# Reading a nanobody interface on an ANTAR domain-containing protein

Our target was an ANTAR domain-containing protein, represented by this sequence: MCDSQDTRTEEPAQVPREQLVRLEEEVDHLKQAVTSHATVDQAIGVILAVGQLTPAHGWDVLKEVSQNTNIKLRHIAELIVTWGRTGDLPSEVRSQLESSIDRRSGPSAEDGAAS

The binder was a nanobody (VHH), and it started out as: EVQLVESGGGVVQPGGSLRLSCAASGFKMYTYKTYWYRQAAGIERELIASIFPLIVTEYVDSVKGRFTISRDNSENTMYLQMNSLRAEDTGLYYCAKPEPITSLNFTPPEPDPLVWGQGTLVTVSS

Predicted complex (target, then binder):
């Protein structure tokens, strides 16, 4: 353990260390938010490529798989990005993904919007 | 029930071509990384080609440029186009897929066990 602790440098009127810690936490939260959006976008791309779907349908697949498995969207996205690279995917997620893609690959699903 | 059924094997001359098929039932092939293996007499099975869900392909050096793996998702079938065949390509050809992961834990099993077809025989001889 380090013997030189910062307790002696702790000043009652100053909060620059506490403000620095808060800013670092805010930066980490923002970095996580940016990373989560990138991962979600990557997962949509994987779904589009594998299922030959439109971007709007790729997002719908991702949301539906998250809802039907009760797994957070970010975690589903991470699993799907890994799956595209490796083929590994838990059976429940794979089952939901297959069902969701199949519902949107058929001609009736596309024609239903054409009124 | 999960099944893999290989077909298209036969006897060809050196320099010839064959197209192998692997028809899948009981699962959707496009959601797995799937493989072609071959086995010559007295030798262990050798992985020769893989295809991923994103249609990325991998080959061992001995078949690069001569063999092409592909997949038709509407037919749930994987193919191996074999060109410029050589005597050393003689053997029993298998397709394979991993067993599914049945739990949501984050520790994947290693190595992943494979499900195999029965194989199709390829003989390259003059």
């Amino acid at each position: 353990m380090c013997d030189s602790q910062d307790t002696r440098t702790e000043e009652p009127a100053q909060v620059p260390r506490e403000q620095l810690v808060r800013l670092e936490e805010e930066v980490d939260h923002l970095k996580q938010a940016v990373t989560s959006h990138a991962t979600v976008d990557q997962a949509i791309g994987v779904i589009l490529a594998v299922g030959q779907l439109t971007p709007a349908h790729g997002w719908d697949v991702l949301k539906e798989v998250s809802q039907n498995t009760n797994i957070k969207l970010r975690h589903i996205a991470e699993l799907i990005v890994t799956w595209g690279r490796t083929g590994d995917l838990p059976s429940e997620v794979r089952s939901q993904l297959e069902s969701s893609i199949d519902r949107r690959s058929g001609p009736s699903a596309e024609d239903g919007a054409a009124s | 029930e999960v099944q893999l059924v290989e077909s298209g094997g036969g006897v060809v001359q050196p320099g010839g071509s064959l197209r192998l098929s692997c028809a899948a039932s009981g699962f959707k092939m496009y959601t797995y990384k799937t493989y072609w293996y071959r086995q010559a007499a007295g030798i262990e099975r050798e992985l020769i080609a893989s295809i991923f869900p994103l249609i990325v392909t991998e080959y061992v050096d001995s078949v690069k440029g001569r063999f092409t793996i592909s997949r038709d998702n509407s037919e749930n079938t994987m193919y191996l186009q074999m060109n410029s065949l050589r005597a050393e390509d003689t053997g029993l050809y298998y397709c394979a897929k991993p067993e599914p992961i049945t739990s949501l834990n984050f520790t994947p099993p290693e190595p992943d066990p494979l499900v195999w077809g029965q194989g199709t025989l390829v003989t390259v001889s003059s």

The site consisted of target helices, which supplied V50, W83, R94 and E98 among other residues, and a short loop running from G87 to P90. The nanobody's CDR1 lay against the helices, its CDR2 covered V46, V50 and the stretch from W83 to G87, and its CDR3 reached S91. Residues are numbered sequentially along each chain, with no antibody numbering scheme.

Every structure and binding outcome here was predicted by computer, and none was measured. Each mutant was built on the best design so far, which we will call the incumbent, and then compared with it.

## CDR1 and CDR2 against the helices

We begin in CDR2 with F52→Y, which left predicted affinity essentially unchanged. The phenylalanine had rested against the target's R85 and T86, and the tyrosine did the same. Tyrosine adds only a hydroxyl to the ring, and that group found no steady hydrogen-bond partner on the target. The starting design remained the incumbent.

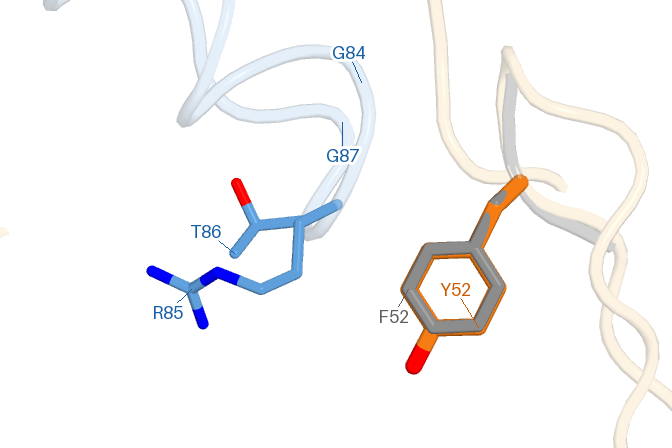
F52→Y is shown with the old side chain in gray, the new one in orange, and target residues G84 to G87 in blue. These views use one predicted model apiece and draw its polar contacts as dashes; the discussion ignores those that don't recur across predictions.

With K28→R, in CDR1, predicted affinity was higher. The lysine had lain against the target's E98, and the arginine kept that contact while adding a salt bridge to D102. Both side chains are positive, but arginine reaches a little farther and spreads its charge over a broad guanidinium group, which probably suited the spacing of these acidic residues. This mutant became the incumbent.

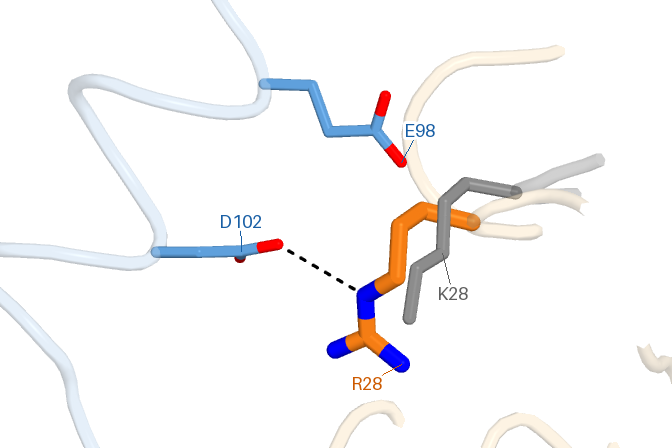
K28→R is shown beside the target's E98 and D102.

Back in CDR2, F52→W gave a far lower predicted affinity. The contacts alone do not explain this. Tryptophan kept the packing against the target's R85 and T86 and added a hydrogen bond to the R85 backbone, while the binder's I101 gained contact with target P90. One possibility is that the larger indole was hard to accommodate where a single ring had fitted. The incumbent kept F52.

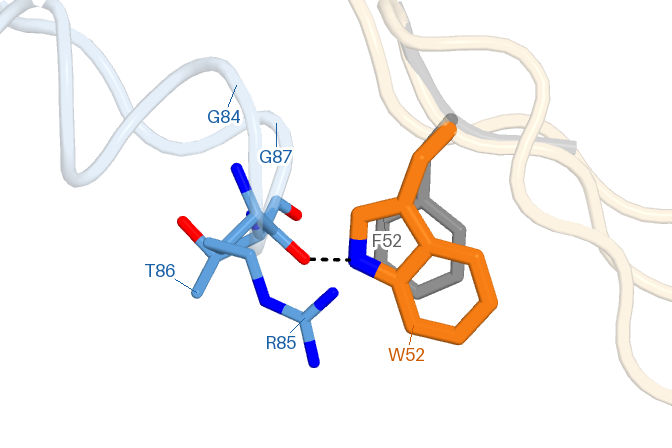
F52→W is shown with target residues G84, R85, T86 and G87.

## Around the target's G87–P90 loop

The CDR3 mutation D112→R raised predicted affinity. The aspartate had made no lasting contact in the incumbent, and in the starting model it had sat near the target's D88, one negative charge facing another. Arginine reversed the charge and formed a salt bridge with D88, and the binder's I101 also came to rest on target P90. Turning a possible repulsion into an attraction is a plausible reason for the gain. R112 was carried forward alongside R28.

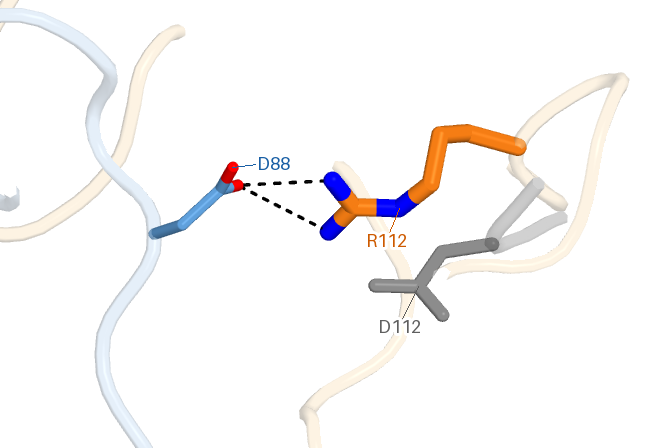
D112→R is shown next to the target's D88.

For K33→R, in CDR1, predicted affinity stayed about level. Lysine had only grazed the target's T86 and G87, and arginine did no more. The same exchange had helped at position 28, but here it found no acidic partner, which may be why it brought no benefit. K33 stayed.

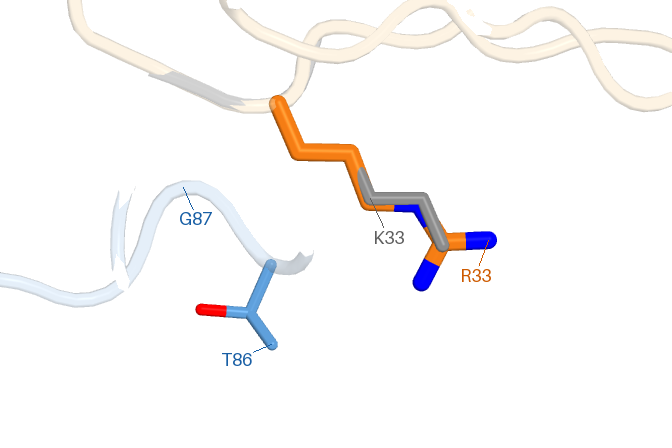
K33→R is shown with the target's T86 and G87.

Shortening a CDR3 side chain with I101→V made little difference to predicted affinity. The isoleucine had lain across the target's D88, L89 and P90, and of these the valine reached only P90. The main-chain hydrogen bonding to target S91 survived. Elsewhere, the binder's F106 met target P90, its P108 met T82, and its E110 gained a backbone hydrogen bond with D88. These additions may have offset the lost packing, and the incumbent stood.

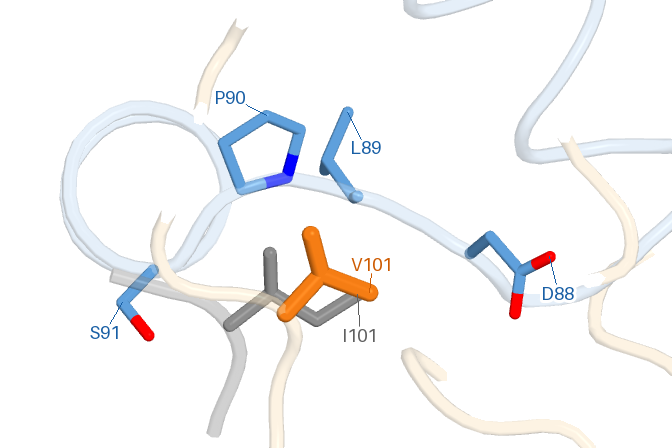
The binder's I101→V is shown against target residues D88 to S91.

At the same position, I101→R also came out about even in predicted affinity. The arginine touched the target's D88 and P90, kept the backbone bonding to S91, and formed a salt bridge with D88. However, the binder's R112 lost its own bridge to that aspartate, so one arginine seems simply to have taken over from the other. Since isoleucine, valine and arginine all fared alike, the backbone may have mattered more here than the side chain. I101 was retained.

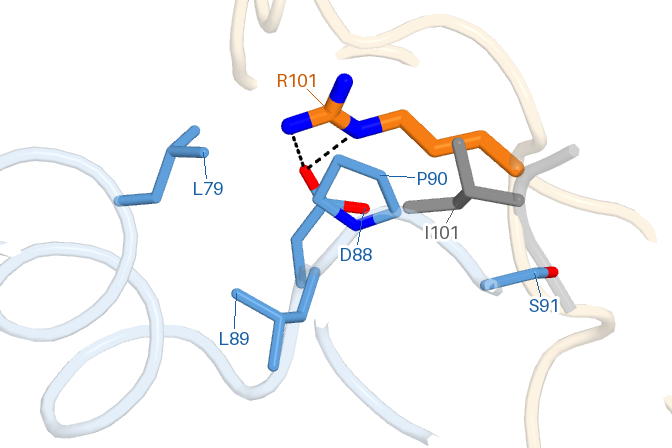
The binder's I101→R is shown with target L79 and residues D88 to S91.

## Along the target's G84–D88 stretch

Predicted affinity was much lower with K33→L, in CDR1. Like the lysine before it, leucine only brushed the target's T86 and G87, although over in CDR3 the binder's L104 lost its contact with target P90. The local contacts offer little explanation for so large a drop. Because lysine and arginine were both tolerated, we might infer that a long, positive side chain helped to position the binder's loops or to complement an acidic target. The mutation was dropped.

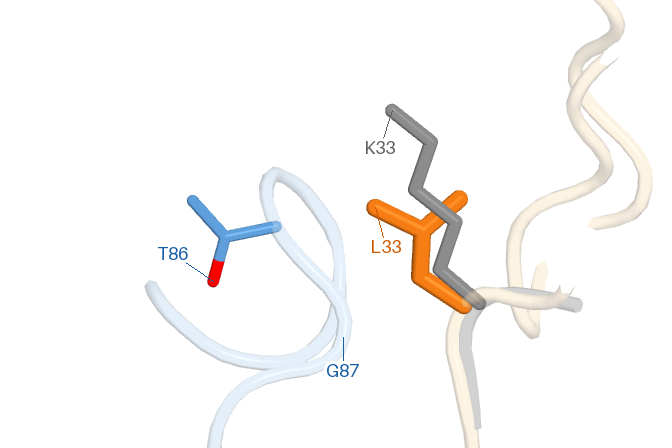
K33→L is shown beside target residues T86 and G87.

The CDR2 mutant F52→N had a higher predicted affinity than the incumbent. Where the ring had leaned on the target's R85 and T86, asparagine stayed against R85 and hydrogen-bonded to the backbone of G84 and R85. Those residues lie near the end of a helix, where carbonyl groups are often free to accept hydrogen bonds.

Now compare the series. Phenylalanine and tyrosine offered packing alone, and tryptophan reached the backbone but brought much more bulk. A compact amide apparently satisfied that backbone without crowding the site. N52 joined the incumbent.

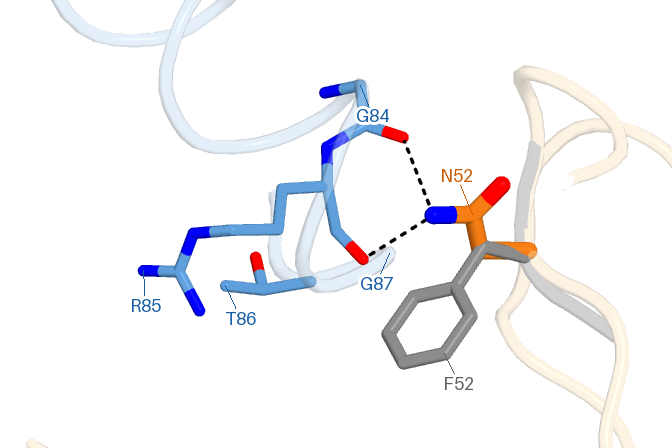
F52→N is shown with the target's G84, R85, T86 and G87.

In CDR3, P108→Y produced no appreciable shift in predicted affinity. Proline had made only glancing contact with the target's D88, whereas tyrosine settled against it. At the same time, the binder's I101 lost its packing on D88, so the larger side chain appears to have redistributed contact without a net benefit. The proline remained.

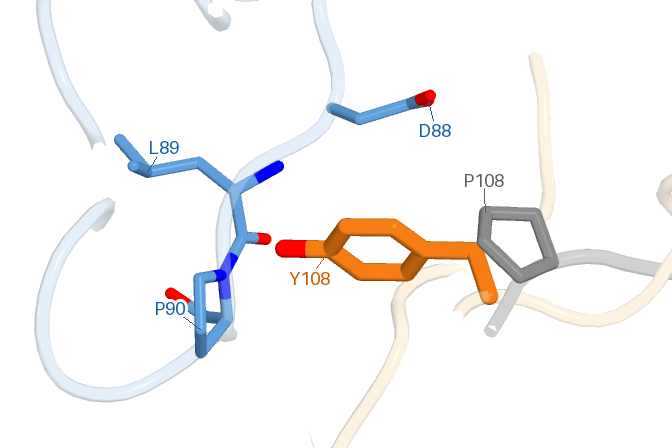
P108→Y is shown near the target's D88, L89 and P90.

## The CDR1 and CDR3 sides of the site

T31→R, in CDR1, lowered predicted affinity sharply. The threonine had been closely engaged, with backbone hydrogen bonds to the target's W83 and R94, packing against W83 and E98, and further hydrogen bonds to R94 and E98. The arginine mutant could not be placed on the target with confidence, so we cannot describe its contacts. A long, positive side chain probably fitted poorly in a snug position next to the target's own R94. The incumbent kept T31.

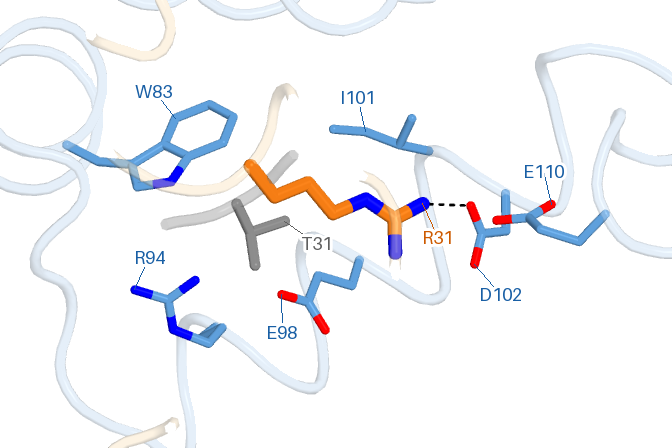
T31→R is shown with target residues including W83, R94, E98 and D102.

With P109→G, in CDR3, predicted affinity went up. Proline had made no persistent contact with the target, while glycine formed a backbone hydrogen bond to D88. The neighboring binder residue, P108, also gained packing against target T82. Proline restricts the main chain and lacks an amide hydrogen, whereas glycine is flexible and has one, so either difference could have helped the loop settle onto the target. G109 was carried forward.

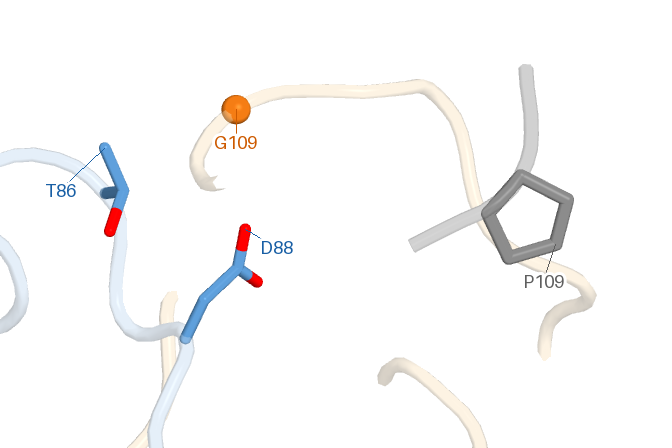
P109→G is shown near target T86 and D88, with the old binder superimposed on the new pose.

The CDR1 mutation Y30→R left predicted affinity about where it had been. Tyrosine had lain against the target's V50, I101 and D102, with a hydrogen bond to D102. Arginine kept the V50 contact and made a salt bridge to D102, but it gave up target I101, and the binder's L54 lost touch with V50. The gain in charge pairing may have been cancelled by the loss of hydrophobic packing. Y30 stayed in place.

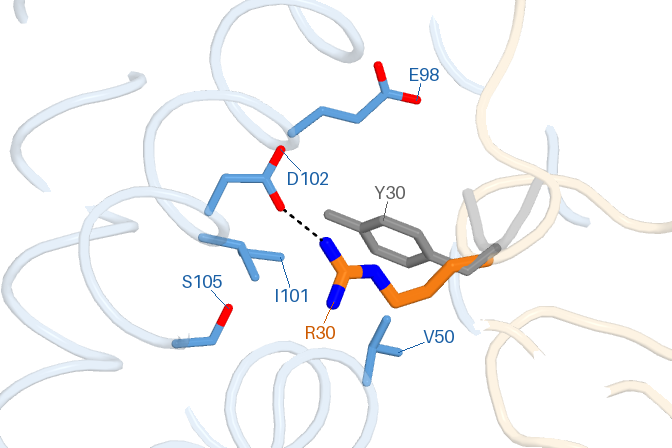
Y30→R is shown among the target's V50, E98, I101, D102 and S105.

Predicted affinity was much the same after S103→V, in CDR3. Serine had only skimmed the target's P90, while valine sat against P90 and E92 and made a backbone hydrogen bond to E92. Meanwhile, the binder's T31 lost a hydrogen bond to target R94, and the binder's I101 came away from D88 and L89. A closer fit at one spot seems to have been paid for at others, and the mutation was not adopted.

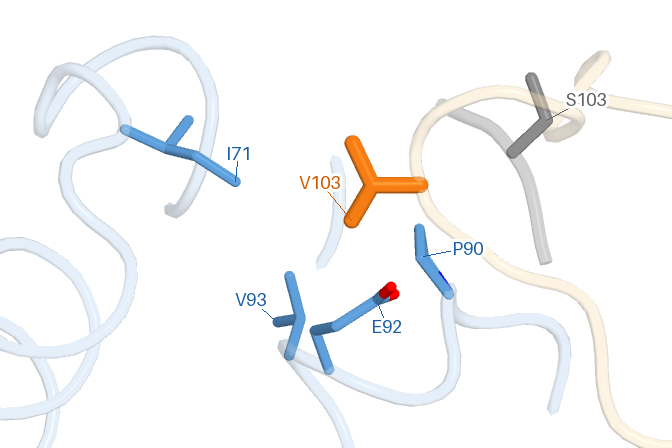
S103→V is shown with the target's I71, P90, E92 and V93.

Nearby in CDR3, P100→D had no clear effect on predicted affinity. Proline and aspartate each made only marginal contact with the target's S91. The new charge found no partner there, which suggests that this side chain contributed little directly to the interface. The incumbent was unchanged.

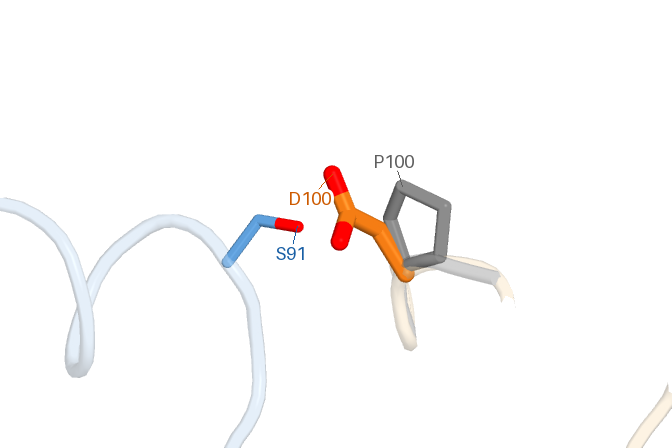
P100→D is shown beside the target's S91.

## The interface as a whole

The best design overall carried K28→R + F52→N + P109→G + D112→R. Its predicted affinity was far higher than that of the starting nanobody, and its interface was modelled with confidence.

Its sequence was: EVQLVESGGGVVQPGGSLRLSCAASGFRMYTYKTYWYRQAAGIERELIASINPLIVTEYVDSVKGRFTISRDNSENTMYLQMNSLRAEDTGLYYCAKPEPITSLNFTPGEPRPLVWGQGTLVTVSS

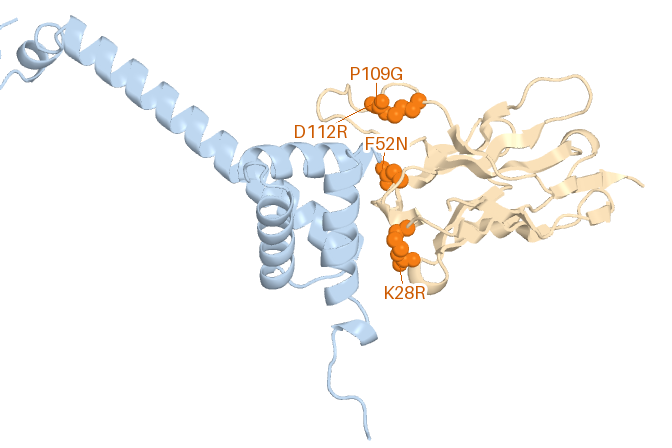
The whole final complex is shown with the target in pale blue, the binder in pale orange, and the side chains that differ from the start as orange spheres.

So what did this target want from a binder? In CDR1, the predictions favored a small, hydrogen-bonding threonine at 31, seated against the target's W83, R94 and E98, with the binder's Y32 also engaging R94. They favored arginine at 28 to reach target D102, and accepted either tyrosine or arginine at 30. Position 33 did best with a long, positive side chain, despite its modest direct contact.

In CDR2, the predictions preferred a compact, polar asparagine at 52, able to bond to the target backbone at G84 and R85. Beside it, the binder's P53 covered target W83 and G87, and its L54 covered V46, V50 and G84, although neither position was varied.

In CDR3, they favored meeting the target's D88 with a positive side chain at 112 and a flexible glycine backbone at 109. Binder position 101 held on to target S91 through its main chain and tolerated quite different side chains. The binder's L104 and F106, also never varied, added hydrophobic contact around target P90.

The changes to avoid, according to the predictions, were arginine at 31, leucine at 33 and tryptophan at 52, along with a return to a negative charge at 112. New contacts that came at the expense of existing ones generally left predicted affinity where it was.